Q: The target is the META domain-containing protein from Altericroceibacterium indicum, with this sequence: MTNKTTKILLGLAPLLLAGCATNSQLTTGDSIRELAGTSWELLTPHTISGNTPKLEKGQYTITFGDNGQLFAKLDCNRGSAQWSQNVTSGGAGSLTISPVAMTKVMCPTGSLDTLLAKQLQDVRSYSISDGLLSLSLQPYGDTIIWRPIRK
The starting minibinder is: GKSAEEILQEFLEEFAKKFSGSGTAAEAFENFNEFYEKYYPLLKENEDADEILWYIFMAALEALNQ

The predicted pose of the binder on its target:
Amino acid sequence: MTNKTTKILLGLAPLLLAGCATNSQLTTGDSIRELAGTSWELLTPHTISGNTPKLEKGQYTITFGDNGQLFAKLDCNRGSAQWSQNVTSGGAGSLTISPVAMTKVMCPTGSLDTLLAKQLQDVRSYSISDGLLSLSLQPYGDTIIWRPIRK
Amino acid sequence: GKSAEEILQEFLEEFAKKFSGSGTAAEAFENFNEFYEKYYPLLKENEDADEILWYIFMAALEALNQ
């Protein structure tokens, strides 16, 4: 039971509304936002060091917000960026992610937090196949594979 | 020690004061980061508290990017 959790969340909402204007970015036309409202957990990292760290559940996630914001849970750190896509075919297309603003807590040795923050900026395309999201990185086309999180 | 609920309450109260004074998204992110550095080590072992902190992070930054 999370009754006290609910009270904490209610305390945050009035602040957020008072501090910001809401801007609807609903764009009609040529772009279908397949990724909007979806969340993903890292399944297969791309590491250069040859070390393959054990991945814990929920340790590395990305969420594509409806308003063009990307939210990243990167181990002990949290990141934010902007994202945009153009669908080329059902389940694939271009994807651009801006530089990631990230919190500055020191994660345990071996964490992928900074590597993933950098790699997200290098994403240039995506594909969804068999329920998995593959992000392709410039310049060599390496991939990072993610599985869906159901909310 | 304090409970995770008490710690989250302190975080929300302190963050709300600083958030209302922020002029830019970058300033607001730095204010969040300051409180995140203070409170995350106290909350990281509690799954419920960690998840609530994640949702607070997303909600705060979504509002700032509007």
């Amino acid at each position: 039971m999370t009754n006290k959790t609910t009270k904490i969340l209610l305390g945050l909402a009035p602040l957020l509304l008072a501090g910001c204007a809401t801007n609807s970015q609903l764009t009609t036309g040529d772009s279908i936002r397949e990724l909007a409202g979806t969340s993903w957990e890292l399944l297969t990292p791309h590491t250069i060091s040859g070390n393959t760290p054990k991945l814990e559940k929920g340790q590395y996630t990305i969420t594509f917000g409806d308003n063009g914001q990307l939210f990243a849970k990167l181990d002990c750190n949290r990141g934010s960026a902007q994202w945009s896509q153009n669908v080329t075919s059902g389940g694939a297309g271009s994807l651009t992610i801006s530089p990631v603003a990230m919190t500055k807590v020191m994660c345990p040795t071996g964490s992928l937090d900074t590597l993933l923050a950098k790699q997200l900026q290098d994403v240039r395309s995506y594909s969804i196949s068999d329920g998995l999201l593959s992000l392709s990185l410039q310049p060599y086309g390496d991939t990072i594979i993610w599985r869906p999180i159901r909310k | 020690g304090k409970s995770a609920e008490e710690i989250l309450q302190e975080f929300l109260e302190e963050f709300a004061k600083k958030f209302s004074g922020s002029g830019t998204a970058a300033e607001a992110f730095e204010n969040f980061n300051e409180f995140y550095e203070k409170y995350y080590p106290l909350l990281k072992e509690n799954e419920d508290a960690d998840e609530i902190l994640w949702y607070i992070f997303m909600a705060a930054l979504e509002a700032l990017n509007q």

A: Every structure and binding outcome here is computed, and none is measured.

Q: Does changing the binder's Tyr40 to Glu and Asp50 to Glu leave its affinity intact?

A: No, predicted affinity drops, so the starting design remains the baseline. Tyr40, in helix 2, rests against the target's Cys76 and Val105, while Asp50, in helix 3, pairs with the target's positively charged Lys73 and Arg78. The mutant has no reliable placement. Putting charge on a nonpolar patch or lengthening the acid could each be responsible.

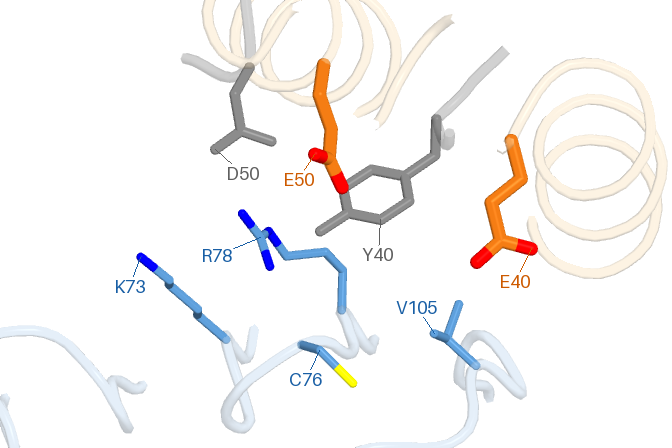
Tyr40 to Glu and Asp50 to Glu, with old side chains gray, new ones orange, and target Lys73, Cys76, Arg78 and Val105 blue. In every panel, a dashed line is a polar contact in that particular model; the description keeps to bonds found in a majority of the models.

Q: What is your best estimate for Phe29 to Tyr with Glu30 to Tyr: do they strengthen, weaken or preserve binding?

A: They weaken it, by this estimate, and neither is kept. Both sit in helix 2, where Phe29 lies on the target's Ala101, Met102 and Thr103 and Glu30 has no stable contact. The mutant's position is uncertain, leaving the cause unclear.

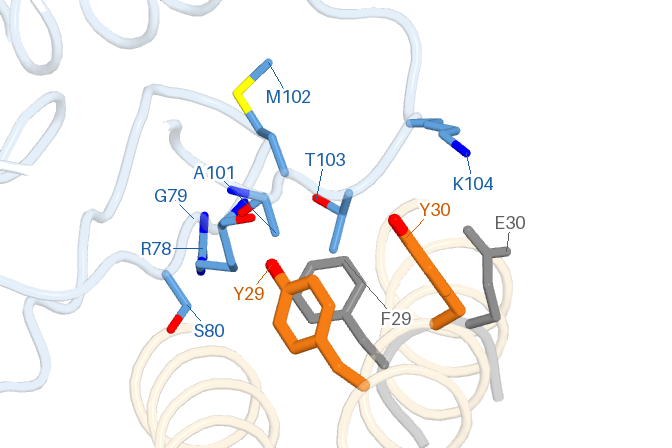
Phe29 to Tyr and Glu30 to Tyr, overlaid on the earlier pose near target Ala101, Met102 and Thr103.

Q: Tell me whether Leu12 to Ala, Ser22 to Met, Trp54 to Phe and Met58 to Ile affect binding.

A: They seem to: predicted binding weakens, and the baseline stands. Leu12, in helix 1, touches the target's Ile8, and the loop residue Ser22 has no regular partner. In helix 3, Trp54 covers the target's Phe71, Ala72, Lys73 and Arg78, and Met58 also meets Phe71. No dependable complex emerges, perhaps because smaller or differently shaped side chains bury less surface.

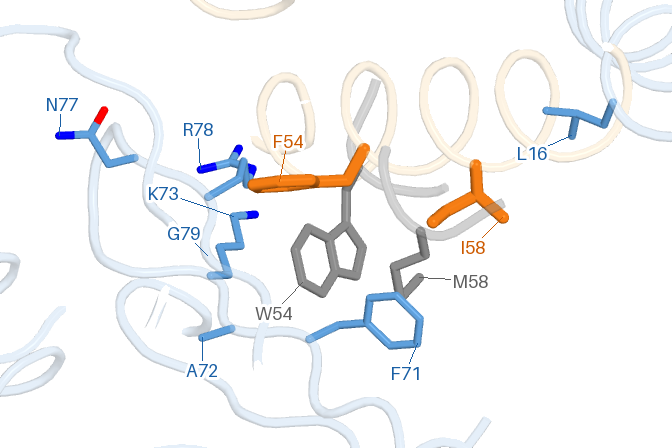
Trp54 to Phe and Met58 to Ile, overlaid on the earlier pose near target Phe71, Lys73 and Arg78.

Q: Would Glu5 to His, Glu30 to Arg, Tyr40 to Trp and Ala59 to Lys tighten or loosen the grip?

A: Tighten it greatly, in the prediction, and this mutant becomes the baseline. Yet none of the new side chains, spread over all three helices, touches the target consistently, and position 40 leaves the target's Cys76 and Val105. The binder shifts: its Phe32 gains the target's Arg78 and Val105, its Asn33 trades Thr103 for Val105, and its Tyr36 loses the Cys76 hydrogen bond and its packing on Arg78. The contacts don't reveal which substitution helps.

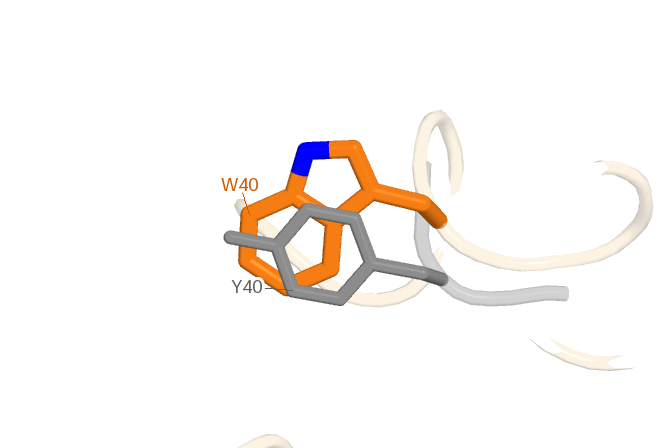
Tyr40 to Trp, with the old binder overlaid on the new pose and no target residue near enough to draw.

Q: Give a verdict on Phe29 to Arg, Phe32 to Leu, Glu37 to Tyr and Lys59 to Arg: tighter, looser or the same?

A: Much looser, as modelled, so all are dropped. Glu37 and Lys59 have no steady partners, but Phe29 covers the target's Ala101 to Thr103, and Phe32 meets its Arg78, Thr103 and Val105. The mutant finds no clear pose, plausibly because helix 2 loses both flat rings.

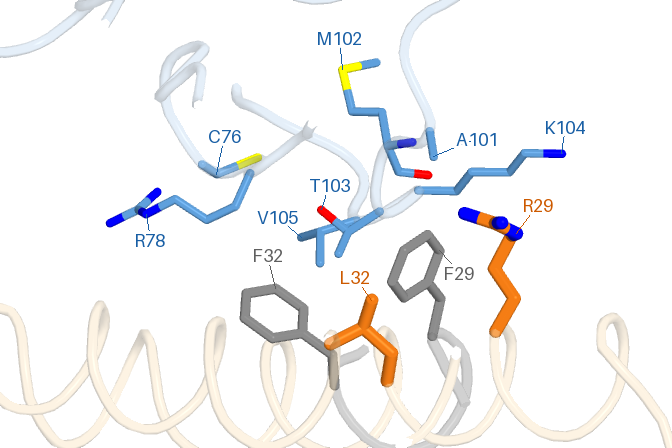
Phe29 to Arg and Phe32 to Leu, overlaid on the earlier pose near target Arg78, Met102, Thr103 and Val105.

Q: Does affinity survive Asp50 to His with Trp54 to Phe?

A: No, predicted affinity falls sharply, and the baseline holds. Asp50 forms salt bridges with the target's Lys73 and Arg78, and Trp54, a helical turn away, lies against those same residues and Phe71. Histidine removes the negative charge and phenylalanine shrinks the ring. Either might explain why the mutant cannot be placed with confidence.

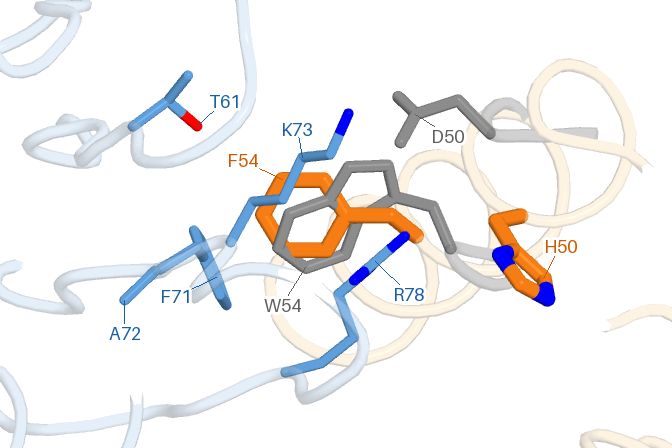
Asp50 to His and Trp54 to Phe beside target Phe71, Lys73 and Arg78.

Q: Would you estimate that Asp50 to Trp with Trp54 to Glu strengthens, weakens or preserves binding?

A: It weakens it greatly, by this estimate, and is not kept. Helix 3 still offers a ring and an acid, but in exchanged places, and no convincing pose results. The target may need the acid by its Lys73 and Arg78 and the ring nearer its Phe71.

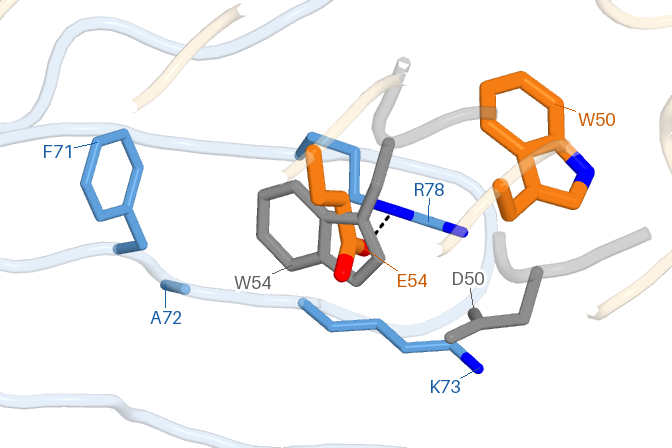
Asp50 to Trp and Trp54 to Glu beside target Phe71, Lys73 and Arg78.

Q: Do Ala26 to Gln and Asn33 to Ser affect how the binder binds?

A: They seem to: predicted binding improves, and both join the baseline. In helix 2, position 26 has no lasting contact either way. Asn33 hydrogen-bonds to the backbone of the target's Lys104 and touches Val105, whereas Ser33 only grazes Thr103. The binder moves, bringing its Phe29 onto the target's Gly79 and Ser80 and its Tyr36 back onto Arg78, while Phe29 and Phe32 leave Thr103, and Phe32 also leaves Val105. The smaller serine may allow this reseating, though Gln26 could contribute.

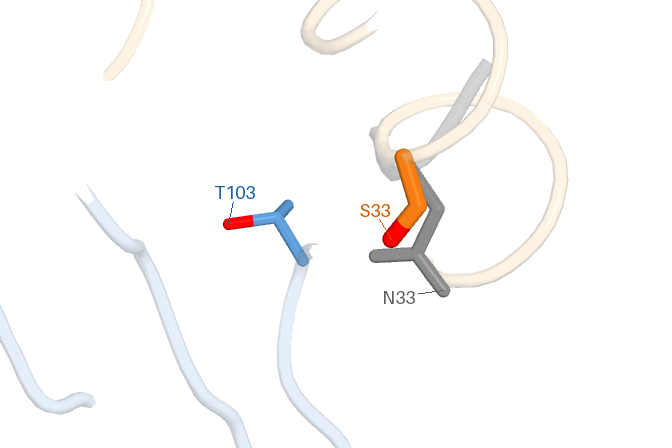
Asn33 to Ser near target Thr103, with the old binder overlaid on the new pose.

Q: Would Phe29 to Tyr with Asn65 to His tighten or loosen the grip?

A: Loosen it considerably, the prediction says, so neither stays. Tyr29 hydrogen-bonds to the target's Ser80 and reaches Thr103, but gives up Phe29's contact with Arg78. At the end of helix 3, Asn65 touches the target's Asn67 and hydrogen-bonds to Gln69, which His65 merely brushes. The binder's Phe32 also loses Arg78, its Glu37 loses packing on Lys104, and its Glu62 loses a backbone hydrogen bond with Asn67. The new bonds apparently cannot offset these losses.

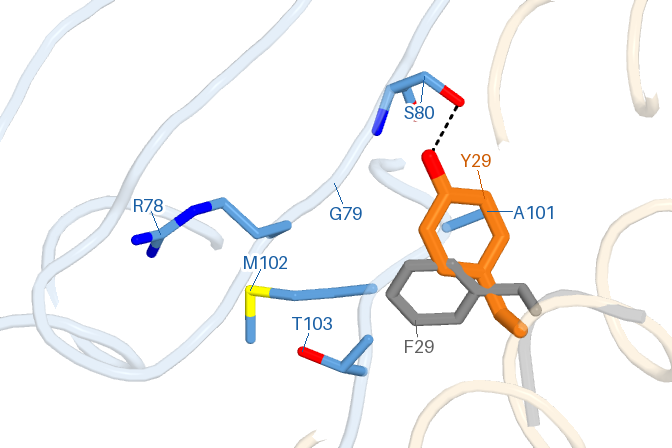
Phe29 to Tyr near target Arg78, Ser80 and Thr103, with the old binder overlaid on the new pose.

Q: What is the verdict on Glu37 to Trp with Met58 to Val: tighter, looser or the same?

A: Far looser, by prediction, leaving the baseline unchanged. Glu37 now lies along the target's Thr103 to Val105 and hydrogen-bonds to the Lys104 backbone, while Met58 touches the target's Phe71. The mutant has no settled pose. Tryptophan may fit that loop poorly, and valine is short and less suited to a helix.

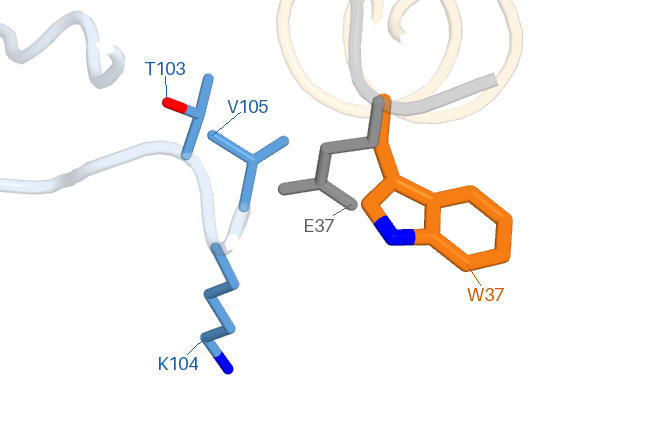
Glu37 to Trp, overlaid on the earlier pose near target Thr103, Lys104 and Val105.

Q: Do Phe32 to Leu and Glu37 to Ile leave affinity intact?

A: No, computed affinity drops steeply, and both are discarded. The mutant's placement is unresolved. Leucine lacks the flat face Phe32 presents to the target's Arg78, and isoleucine's side chain cannot hydrogen-bond to the target's Lys104 backbone. Either loss could matter.

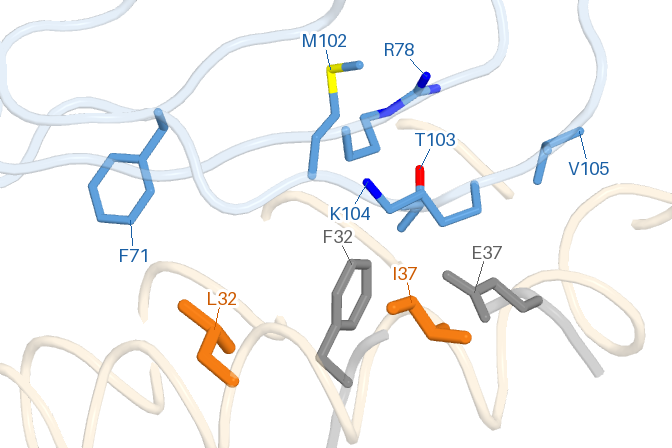
Phe32 to Leu and Glu37 to Ile beside target Arg78, Lys104 and Val105.

Q: By your best estimate, do Phe29 to Asn and Glu62 to Gln strengthen, weaken or preserve binding?

A: They weaken it greatly, by this estimate, so the baseline stays. Phe29 spans the target's Arg78 to Ser80, Ala101 and Met102. Glu62, in helix 3, touches the target's Phe71 and makes a backbone hydrogen bond with Asn67. No reliable pose remains. Small, polar asparagine seems the likelier cause, since glutamine keeps glutamate's shape, but neither is tested alone.

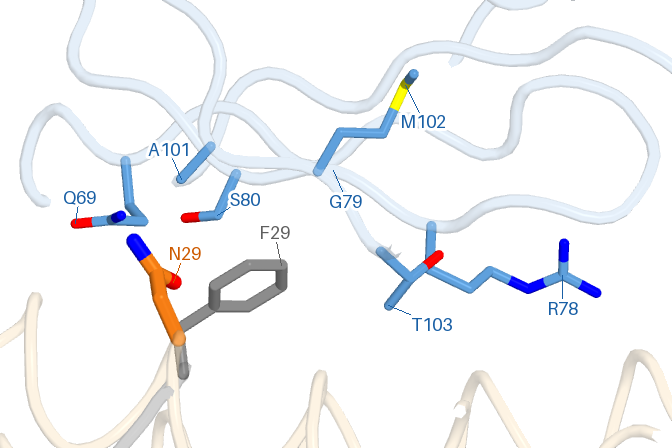
Phe29 to Asn, overlaid on the earlier pose near target Arg78, Gly79, Ser80, Ala101 and Met102.

Q: Tell me whether Tyr36 to Asp with Trp54 to Lys affects binding.

A: It seems to: modelled binding weakens severely, and neither is kept. Tyr36, in helix 2, hydrogen-bonds to the target's Cys76 backbone and nestles against Arg78, Thr103 and Val105. Trp54 rests on the target's Phe71 and Arg78. The mutant's position is uncertain, probably because both rings are gone, and Lys54 may also repel Arg78.

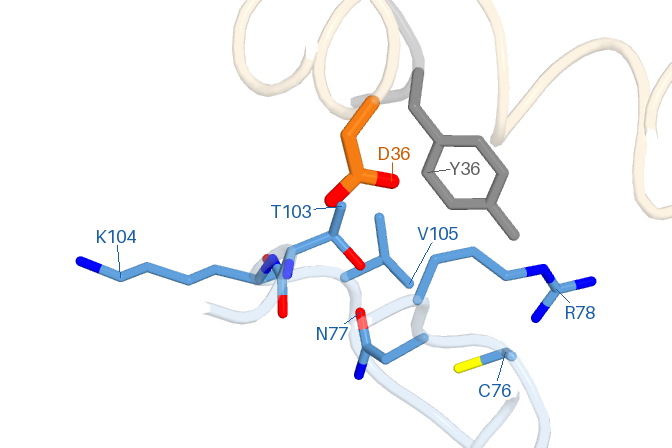
Tyr36 to Asp, overlaid on the earlier pose near target Cys76, Arg78, Thr103 and Val105.

Q: Would Ala25 to Ser with Trp40 to Tyr tighten or loosen the grip?

A: Tighten it, as predicted, and both enter the baseline. Trp40 by now touches the target's Cys76 and Val105, and the restored tyrosine does too. Position 25, in helix 2, exchanges a faint contact with the target's Gln69 for one with Gln82. The binder's Phe57 gains the target's Phe71, while its Asn65 loses the Gln69 hydrogen bond. Added ring packing may help, but neither substitution can be credited alone.

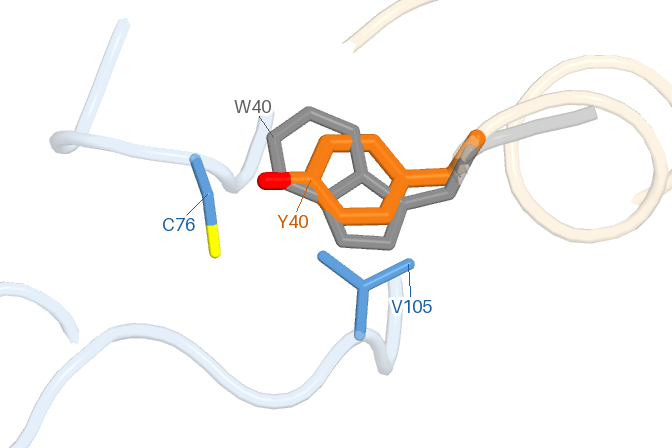
Trp40 to Tyr near target Cys76 and Val105, with the old binder overlaid on the new pose.

Q: Give a verdict on Ser20 to Pro with Trp54 to Phe: tighter, looser or the same?

A: Looser, in the model, so the baseline remains. The pose shifts, but Phe54 keeps tryptophan's partners, the target's Phe71 and Arg78, and adds Ala72. Position 20 stays off the interface. These contacts don't explain the decline. The smaller ring may bury less, or proline may disturb helix 1.

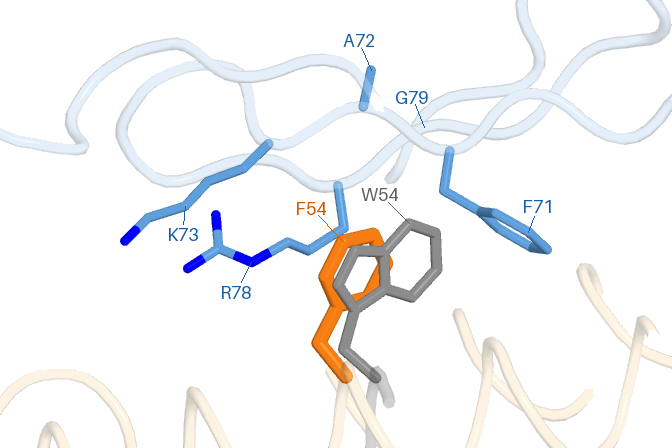
Trp54 to Phe beside target Phe71, Ala72 and Arg78.

Q: Is affinity intact after Ser3 to Asn, Ala4 to Leu, Asp48 to Lys and Trp54 to Asp?

A: No, predicted affinity drops heavily, and none is carried forward. Positions 3, 4 and 48 make no steady contact before or after. Asp54 forms salt bridges with the target's Lys73 and Arg78 but abandons Phe71. As the binder shifts, its Asp50 gains Lys73 and its Phe57 gains Arg78, while its Met58 and Glu62 also leave Phe71. Extra charge pairing seems a poor substitute for that packing.

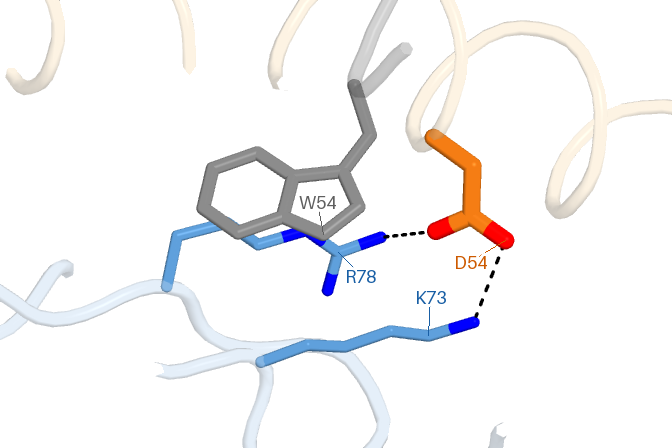
Trp54 to Asp near target Lys73 and Arg78, with the old binder overlaid on the new pose.

Q: Which design comes out best overall?

A: The baseline carrying Glu5 to His, Ala25 to Ser, Ala26 to Gln, Glu30 to Arg, Asn33 to Ser and Ala59 to Lys. It has a confidently modelled interface and is predicted to bind far better than the start: GKSAHEILQEFLEEFAKKFSGSGTSQEAFRNFSEFYEKYYPLLKENEDADEILWYIFMKALEALNQ

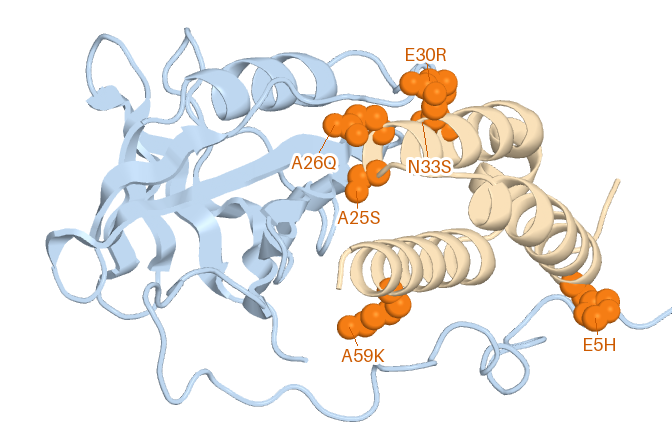
The final complex, with the target pale blue, the binder pale orange and side chains that differ from the start as orange spheres.

Q: What does this target want from a binder?

A: The predictions favor aromatic packing around the target's Arg78 and Phe71, though substitutions always come in groups, so each preference is an inference. On binder helix 2, that means phenylalanine at 29 and 32 and tyrosine at 36, all against Arg78, with Tyr36 also bonding to the Cys76 backbone. Tyr40 covers the target's Cys76 and Val105, and Glu37 bonds to its Lys104 backbone. On helix 3, Asp50 pairs with Arg78, Trp54 spans Arg78 and Phe71, and the binder's Phe57, Met58, Leu61 and Glu62 surround Phe71.

The predictions disfavor shrinking or charging these rings, replacing the binder's Glu37 or Asp50, and trading packing for extra polar bonds. The retained substitutions all lie at the edge of the interface or outside it, where they may help the existing core settle onto the target.